The target is a PPPDE domain-containing protein from an unclassified Pseudogymnoascus fungus, and the sequence used may be a single domain of it. The binding site spans a helix, neighbouring strands and the loops around them. The binder is a 117-residue nanobody. All structures and binding outcomes here are computer predictions, not measurements.

Target sequence: MPRLYIAMYEAGTGNYEHWALCLDDGGGVPTIFEVSGEHGTFEKSAVQDEPRNRLRHKRNIAVGEVNERDIPELLKVIDDAKVDNDTTEWNCQDYVIEILERFTRSASLTRTTRSTNGA

Starting nanobody: QVQLVESGGGLVQPGGSLRLSCAASRSIDDVIVAGWYRQAPGKERESVASHILLGILDYADSVKGRFTISRDNAKNTVYLQMNSLKPEDTAVYYCTTKARRSSRTSWGQGTQVTVSS

Predicted starting complex, target first:
């Protein structure tokens, strides 16, 4: 079952950790989705790499499991995600959260998206 | 800019419980990360617990199963329930928040927790 998680990295000079959204589909090396750069110049990227081997890695936080049928939707949401270089303090954490919010509206994460609308 | 004030620290015996509270000076509805850090004398500050939006929770291995982070947006308060306390949990505990579209993490002044017989 593909796993979705957040890799967190210690920032060099900021007061916030760097976040990357990671997908491990069991096929070898995870894919890391993130923005890099500084305010006003963020650029998104998708690279296959082991997030734990990158400099300043602190920890990974499990988000959930993604049904394989929903992987195309996840990749579409990520591809369509916008980089907001116009909002003064928008950053890499907002990028990750905005993707997760959009994805969870259109599909479900197994353990973390099980919501009950009680009758 | 939000101000955070921790309370509920103190002296407790091993095996005891404490509940830390972190009162925010304004609404925390836009907070995407609420967290607790701790720093013991002579050690680096470490993450203890984080509540990330969408119900995502993260705990340091040393506290998992014993500590529970929660938040009550109606009261603008973040909590840390600490059970089965050990002498190794002795530290100053800091509350943190990071709001949407902010590059700043807000920090409280800290509250002392001492676990000693």
């Amino acid at each position: 079952m593909p796993r979705l998680y957040i890799a967190m990295y210690e920032a060099g000079t900021g007061n916030y950790e760097h976040w990357a959204l990671c997908l491990d589909d069991g096929g070898g090396v995870p894919t890391i989705f993130e923005v890099s750069g500084e305010h006003g110049t963020f650029e998104k990227s998708a690279v296959q790499d082991e997030p734990r081997n990158r400099l300043r890695h602190k920890r990974n936080i499990a988000v959930g499991e993604v049904n394989e049928r929903d992987i195309p939707e996840l990749l579409k949401v990520i591809d369509d995600a916008k980089v907001d270089n116009d909002t003064t303090e928008w950053n890499c954490q907002d990028y990750v959260i905005e993707i997760l919010e959009r994805f969870t509206r259109s599909a479900s994460l197994t353990r973390t998206t099980r919501s009950t609308n009680g009758a | 800019q939000v101000q955070l004030v921790e309370s509920g620290g103190g002296l407790v015996q091993p095996g005891g419980s404490l509940r830390l509270s972190c009162a925010a000076s304004r609404s925390i509805d836009d907070v995407i990360v609420a967290g607790w850090y701790r720093q013991a004398p002579g050690k680096e500050r470490e993450s203890v617990a984080s509540h990330i939006l969408l119900g995502i929770l993260d705990y340091a291995d040393s506290v998992k199963g014993r500590f529970t982070i929660s938040r009550d947006n109606a009261k603008n308060t973040v909590y840390l329930q600490m059970n089965s306390l050990k002498p190794e949990d002795t530290a100053v505990y800091y509350c943190t928040t990071k709001a949407r579209r902010s590059s700043r993490t807000s920090w409280g002044q800290g509250t002392q927790v001492t676990v000693s017989s």

Numbering runs sequentially along each chain, without an antibody scheme. In the starting model, the binder's CDR1 and CDR2 loops cover a hydrophobic patch formed by target Trp19, Ile61, Val63, Ile97 and Leu100. CDR3 reaches the acidic residues on and before the helix. Each variant is made from, and compared with, the best design so far, called the parent sequence.

## Variant 1: positions 50 and 54

For serine 50 to histidine and leucine 54 to lysine, both in CDR2, predicted binding is higher. Ser50 only grazes target Arg59, whereas histidine hydrogen-bonds to it and rests against target Met8. Lys54 gives up the leucine's contacts with target Leu100 and Glu101, and CDR3 loses some hydrogen bonds. The histidine looks the likelier contributor, but neither replacement is tested alone. Both are carried forward.

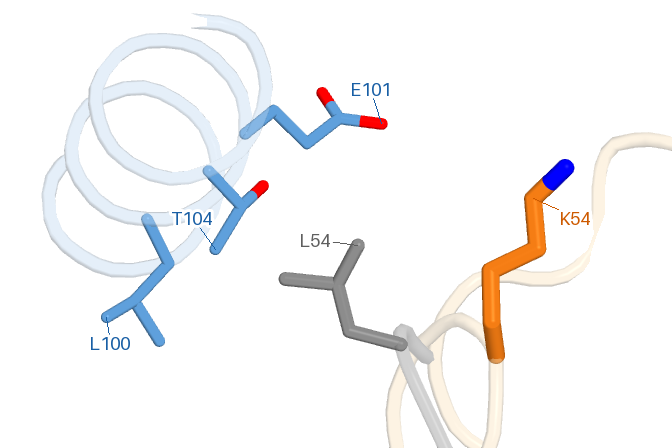
Leucine 54 to lysine near target Leu100, Glu101 and Thr104, with the old side chain gray, the new one orange and target residues blue. Dashes in these pictures mark polar contacts in a single prediction; the discussion ignores those that don't recur across predictions.

## Variant 2: positions 53 and 57

Under leucine 53 to isoleucine and leucine 57 to aspartate, modelled affinity goes down. Isoleucine keeps the same contacts with target Ile97, Leu100 and Glu101. Position 57 trades a slight contact with target Ile61 for an equally slight one with target Arg114. These small differences do not explain the loss, and the parent stays.

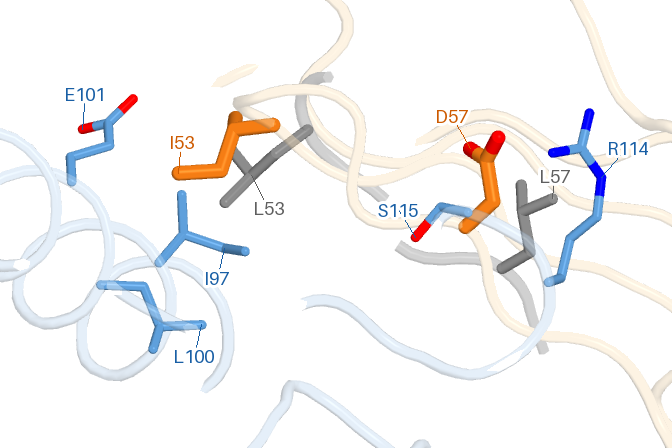
Leucine 53 to isoleucine and leucine 57 to aspartate, with target Ile97, Leu100, Glu101, Arg114 and Ser115.

## Variant 3: positions 33, 53 and 101

With valine 33 to proline, leucine 53 to aspartate and arginine 101 to serine, predicted binding comes out far weaker than for the parent sequence. The model cannot place this binder reliably, so its contacts are unknown. Proline may distort CDR1 where valine meets target Trp19, and aspartate may be repelled by target Glu101. The three effects cannot be separated, and none of the replacements is kept.

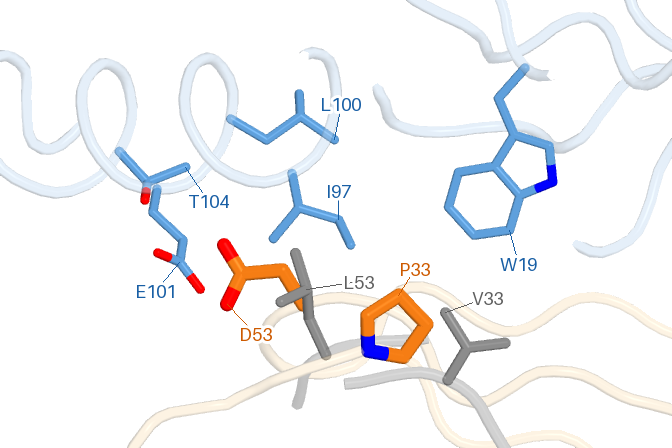
Leucine 53 to aspartate and valine 33 to proline, with target Trp19, Ile97, Leu100, Glu101 and Thr104.

## Variant 4: positions 52 and 101

After isoleucine 52 to methionine and arginine 101 to leucine, the binder shows a large predicted loss in affinity. Methionine keeps the contacts with target Trp19 and Ile61 and also reaches Ile6. In CDR3, leucine retains the backbone hydrogen bond to target Asp94 but loses the arginine's salt bridges to Asp84 and Glu98 and its contact with Trp90. A bulky hydrophobic group may suit this acidic spot poorly, though the methionine could also be responsible. Both are discarded.

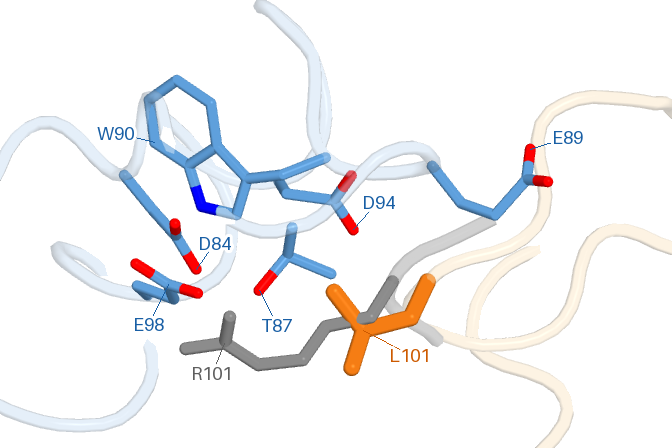
Arginine 101 to leucine among target Asp84, Thr87, Glu89, Trp90, Asp94 and Glu98.

## Variant 5: position 53

For leucine 53 to glycine, predicted binding is about steady. The contacts with target Ile97, Leu100 and Glu101 vanish from this position, while binder Ile52 picks up Ile97. The leucine's hydrophobic bulk therefore seems dispensable, perhaps because its neighbour compensates. The parent is retained.

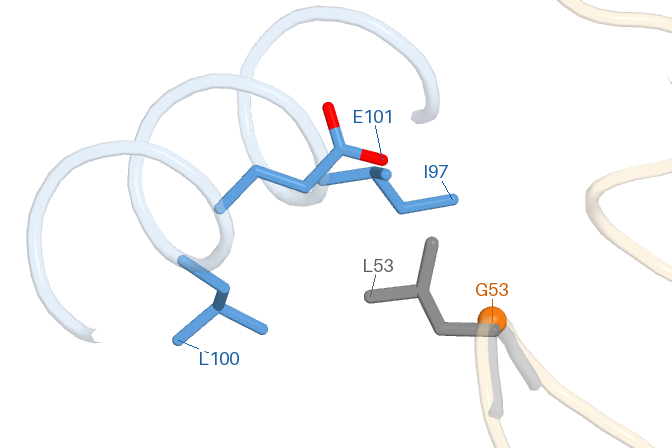
Leucine 53 to glycine beside target Ile97, Leu100 and Glu101.

## Variant 6: position 53

Under leucine 53 to lysine, computed affinity goes up. Of the leucine's partners, lysine keeps only target Ile97, while binder Ile32 now meets target Asp94 and binder Lys54 meets target Thr104. Lysine's hydrocarbon stem can cover the isoleucine, and its positive tip plausibly suits the acidic helix, although no salt bridge appears in this model. This becomes the parent sequence.

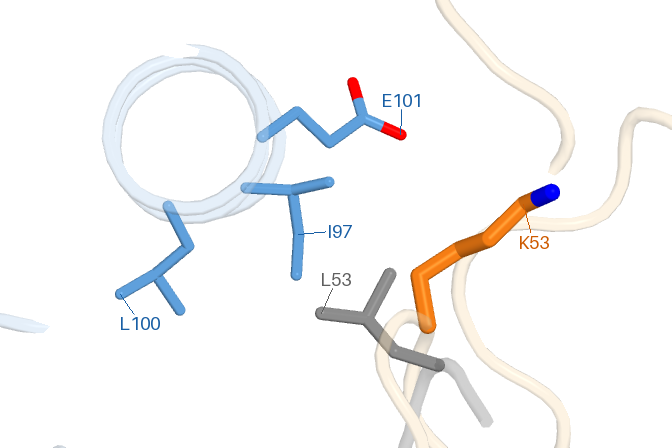
Leucine 53 to lysine beside target Ile97, Leu100 and Glu101.

## Variant 7: positions 55 and 105

With glycine 55 to aspartate and threonine 105 to isoleucine, binding is predicted to be far weaker than for the parent. Aspartate forms a salt bridge with target Arg111 in place of the glycine's backbone hydrogen bond. Isoleucine loses the threonine's light touch on target Asn15 and Tyr16, and the newly gained contacts of binder Ile32 and Lys54 disappear. The pair may unsettle the fit along the helix, and it is dropped.

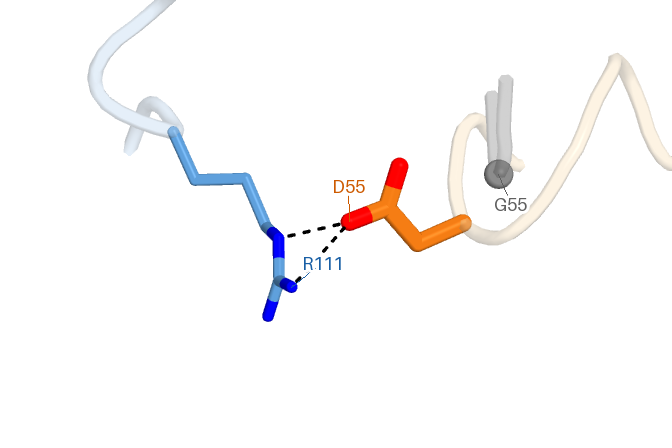
Glycine 55 to aspartate next to target Arg111.

## Variant 8: positions 33 and 104

After valine 33 to glutamate and arginine 104 to tyrosine, the binder is expected to lose affinity. Glutamate still lies against target Trp19 and gains a salt bridge to Arg59, but it sits close to the like charge of Glu17. Tyrosine just brushes target Asn15, where the arginine has no consistent partner. The binder shifts, breaking the hydrogen bond from its framework Tyr37 to target Glu17 and the contact of its His50 with target Met8. Repulsion is a plausible but unisolated cause, and the parent stands.

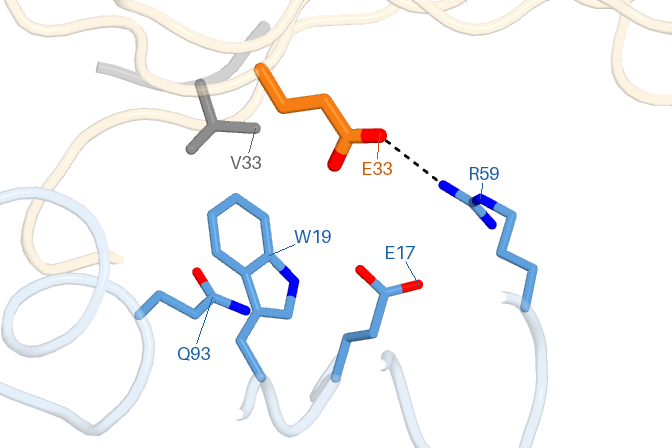
Valine 33 to glutamate among target Glu17, Trp19, Arg59 and Gln93.

## Variant 9: position 103

For serine 103 to threonine, modelled binding is lower. Serine sits against target Glu89, while threonine hardly reaches it. The added methyl group may hinder this part of CDR3 from settling against the target loop. Serine stays.

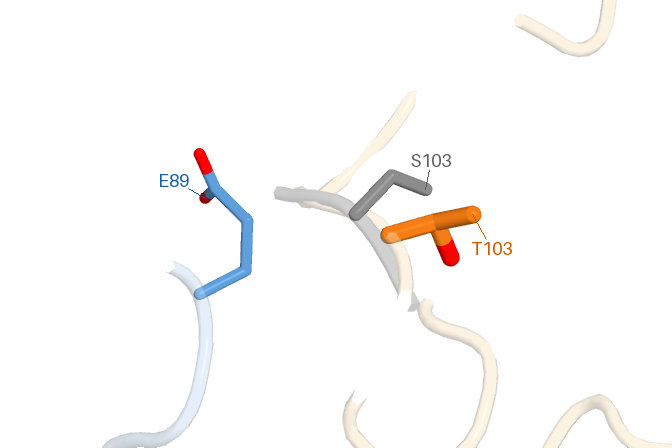
Serine 103 to threonine near target Glu89.

## Variant 10: position 101

Under arginine 101 to glycine, predicted affinity rises. The salt bridges to target Asp84 and Glu98 go, but the backbone keeps its hydrogen bond to Asp94 and now bonds to the backbones of Glu89 and Trp90. The arginine's charge is thus not essential, and lost salt bridges alone seem unlikely to explain variant 4. A small residue probably lets the main chain approach more closely. Glycine is carried forward.

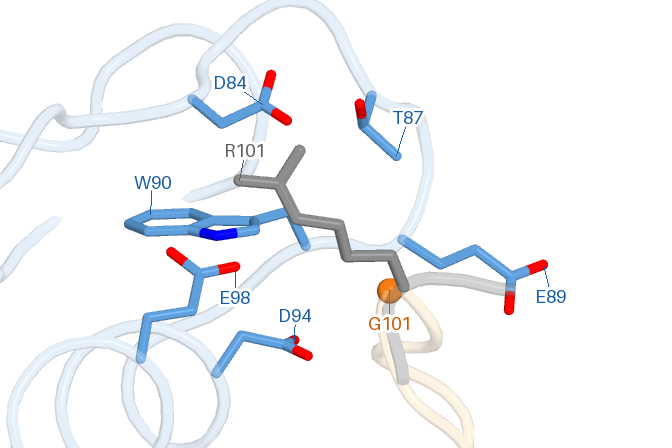
Arginine 101 to glycine among target Asp84, Thr87, Glu89, Trp90, Asp94 and Glu98.

## Variant 11: position 103

With serine 103 to threonine, now in the Gly101 parent, computed binding comes out far weaker. The serine's marginal contact with target Glu89 is lost, as is the packing of binder Tyr37 against target Glu17. The direction matches variant 9, but these modest changes do not account for the size of the drop. The replacement is not kept.

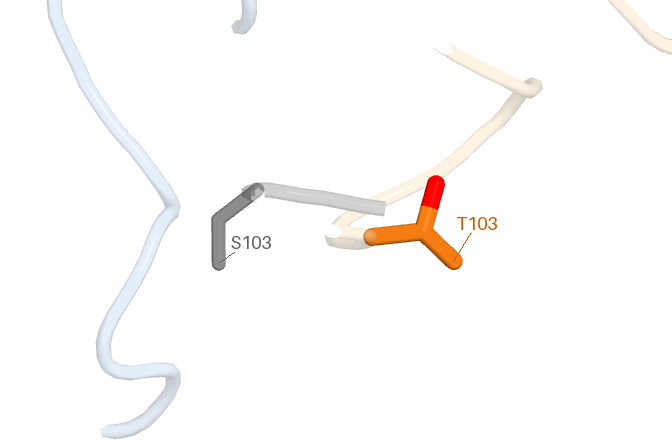
Serine 103 to threonine, with the old binder laid onto the new pose and no target residue near enough to draw.

## Variant 12: position 55

After glycine 55 to aspartate alone, the binder shows a predicted loss in affinity. A faint contact with target Arg111 becomes a salt bridge, yet binder Lys54 loses its hydrogen bond to target Thr104. Glycine may permit a CDR2 shape that is worth more here than the charge pair. The parent is unchanged.

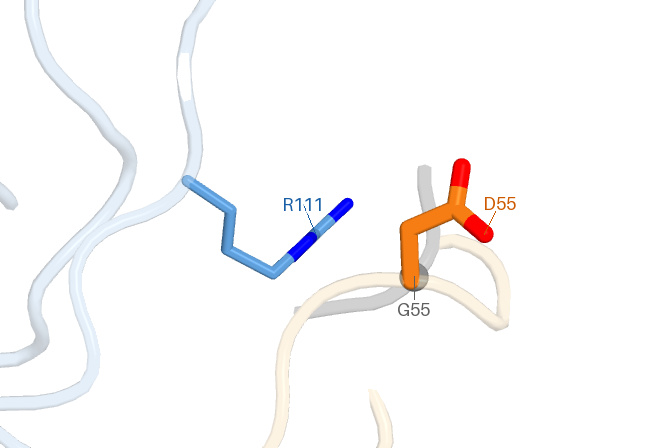
Glycine 55 to aspartate beside target Arg111.

## Variant 13: position 32

For isoleucine 32 to threonine in CDR1, predicted binding is much lower. Isoleucine lies across target Asp94 and Ile97, while the smaller, more polar threonine reaches only Ile97. Binder Lys54 again loses its bond to target Thr104. This single replacement suggests that hydrophobic bulk here helps seat the binder on the helix, and isoleucine is retained.

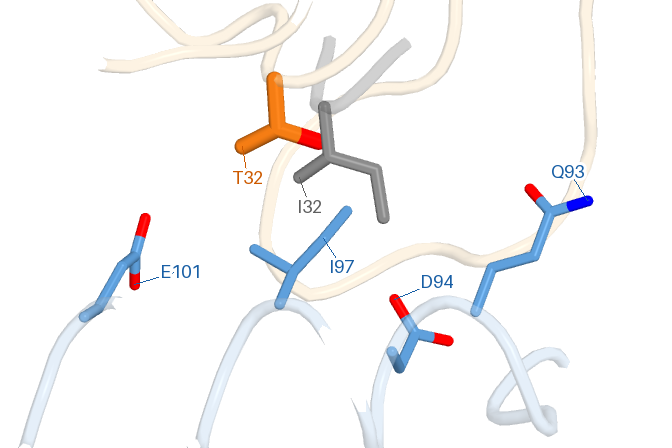
Isoleucine 32 to threonine near target Gln93, Asp94, Ile97 and Glu101.

## Variant 14: positions 54, 101 and 102

Under lysine 54 to leucine, glycine 101 to asparagine and serine 102 to valine, modelled affinity goes up. The restored leucine leaves target Thr104, lies against Leu100 and Glu101, and makes a backbone hydrogen bond to Arg111. Asparagine gives up the glycine's bonds to target Glu89 and Trp90, but keeps the one to Asp94 and contacts Thr87. Valine, like the serine, touches the target only lightly.

Binder Ser103, though unchanged, now hydrogen-bonds to target His39, Glu89 and Asn91. Better hydrophobic cover and a reseated CDR3 may both contribute, and all three replacements enter the parent sequence.

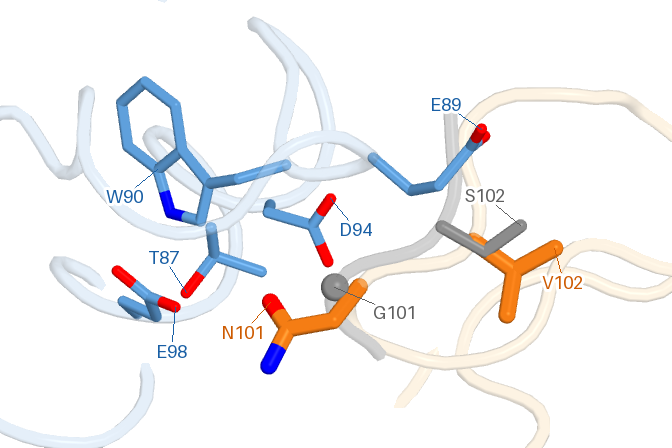
Glycine 101 to asparagine and serine 102 to valine, with target Thr87, Glu89, Trp90, Asp94 and Glu98.

## Variant 15: positions 55, 102 and 103

With glycine 55 to aspartate, valine 102 to serine and serine 103 to threonine, predicted binding comes out about equal to the parent's. Asp55 merely skims target Arg111, and Ser102 gains a backbone hydrogen bond to target Asn91. Threonine loses the bonds to target His39 and Asn91 but holds Glu89 and meets Tyr16. Elsewhere, binder Lys98 bonds to target Gln93, while binder Ile32 and Tyr37 lose contacts.

Gains and losses may cancel, so the earlier penalties for Asp55 and Thr103 appear to depend on the surrounding sequence. The parent stays.

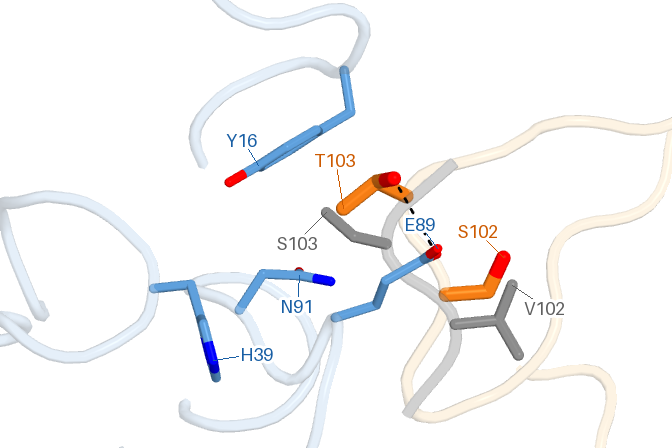
Serine 103 to threonine and valine 102 to serine, with target Tyr16, His39, Glu89 and Asn91.

## Variant 16: positions 58, 100 and 103

After aspartate 58 to leucine, arginine 100 to asparagine and serine 103 to valine, the binder is expected to lose much of its affinity. No trustworthy binding arrangement emerges. In the parent, binder Asp58 pairs with target Arg59, binder Arg100 pairs with target Glu101, and the Ser103 hydroxyl is available for hydrogen bonds. The replacements remove all these polar groups at once, so their separate importance is unknown. None is kept.

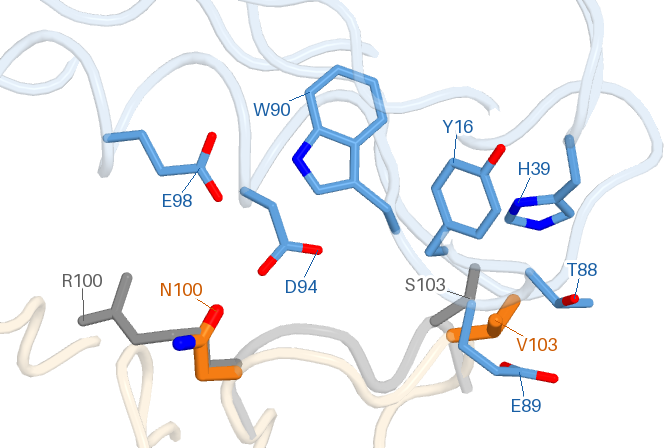
Serine 103 to valine and arginine 100 to asparagine, laid onto the earlier design's pose, with target Tyr16, His39, Thr88, Glu89, Trp90, Asp94 and Glu98.

## The final design

Variant 14 is the best overall, with a confidently modelled interface and far stronger predicted binding than the start. It differs from the starting nanobody by His50, Lys53, Asn101 and Val102.

Final nanobody: QVQLVESGGGLVQPGGSLRLSCAASRSIDDVIVAGWYRQAPGKERESVAHHIKLGILDYADSVKGRFTISRDNAKNTVYLQMNSLKPEDTAVYYCTTKARNVSRTSWGQGTQVTVSS

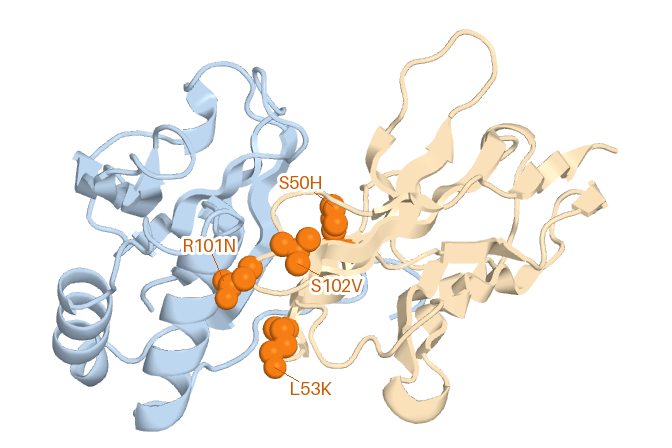
The whole final complex, with the target pale blue, the binder pale orange and the side chains that differ from the start as orange spheres.

The predictions favor a hydrophobic centre with polar partners around it. Binder Ile32 against target Asp94 and Ile97 has the clearest support. Binder Val33, Ile52, Leu54 and Ile56 cover target Trp19, Ile61, Leu100 and Val63, with binder His50 against Met8, though none of these is tested alone.

At binder position 53 they favor lysine, which in the final model both covers target Ile97 and forms a salt bridge with Glu101. That model also pairs binder Asp58 with target Arg59, Lys98 with target Asp94 and Arg100 with target Glu101. In CDR3, the preference is for a compact residue at 101, glycine or asparagine, with its backbone bonded to target Asp94, and for serine at 103.

The predictions argue against a smaller polar residue at binder position 32 and, less firmly, against acids at 33 and 53 or leucine at 101. Aspartate at 55 and threonine at 103 are neutral at best, and only in combination. A new salt bridge is not enough to justify a replacement on this target if it costs the close fit of the loops around it.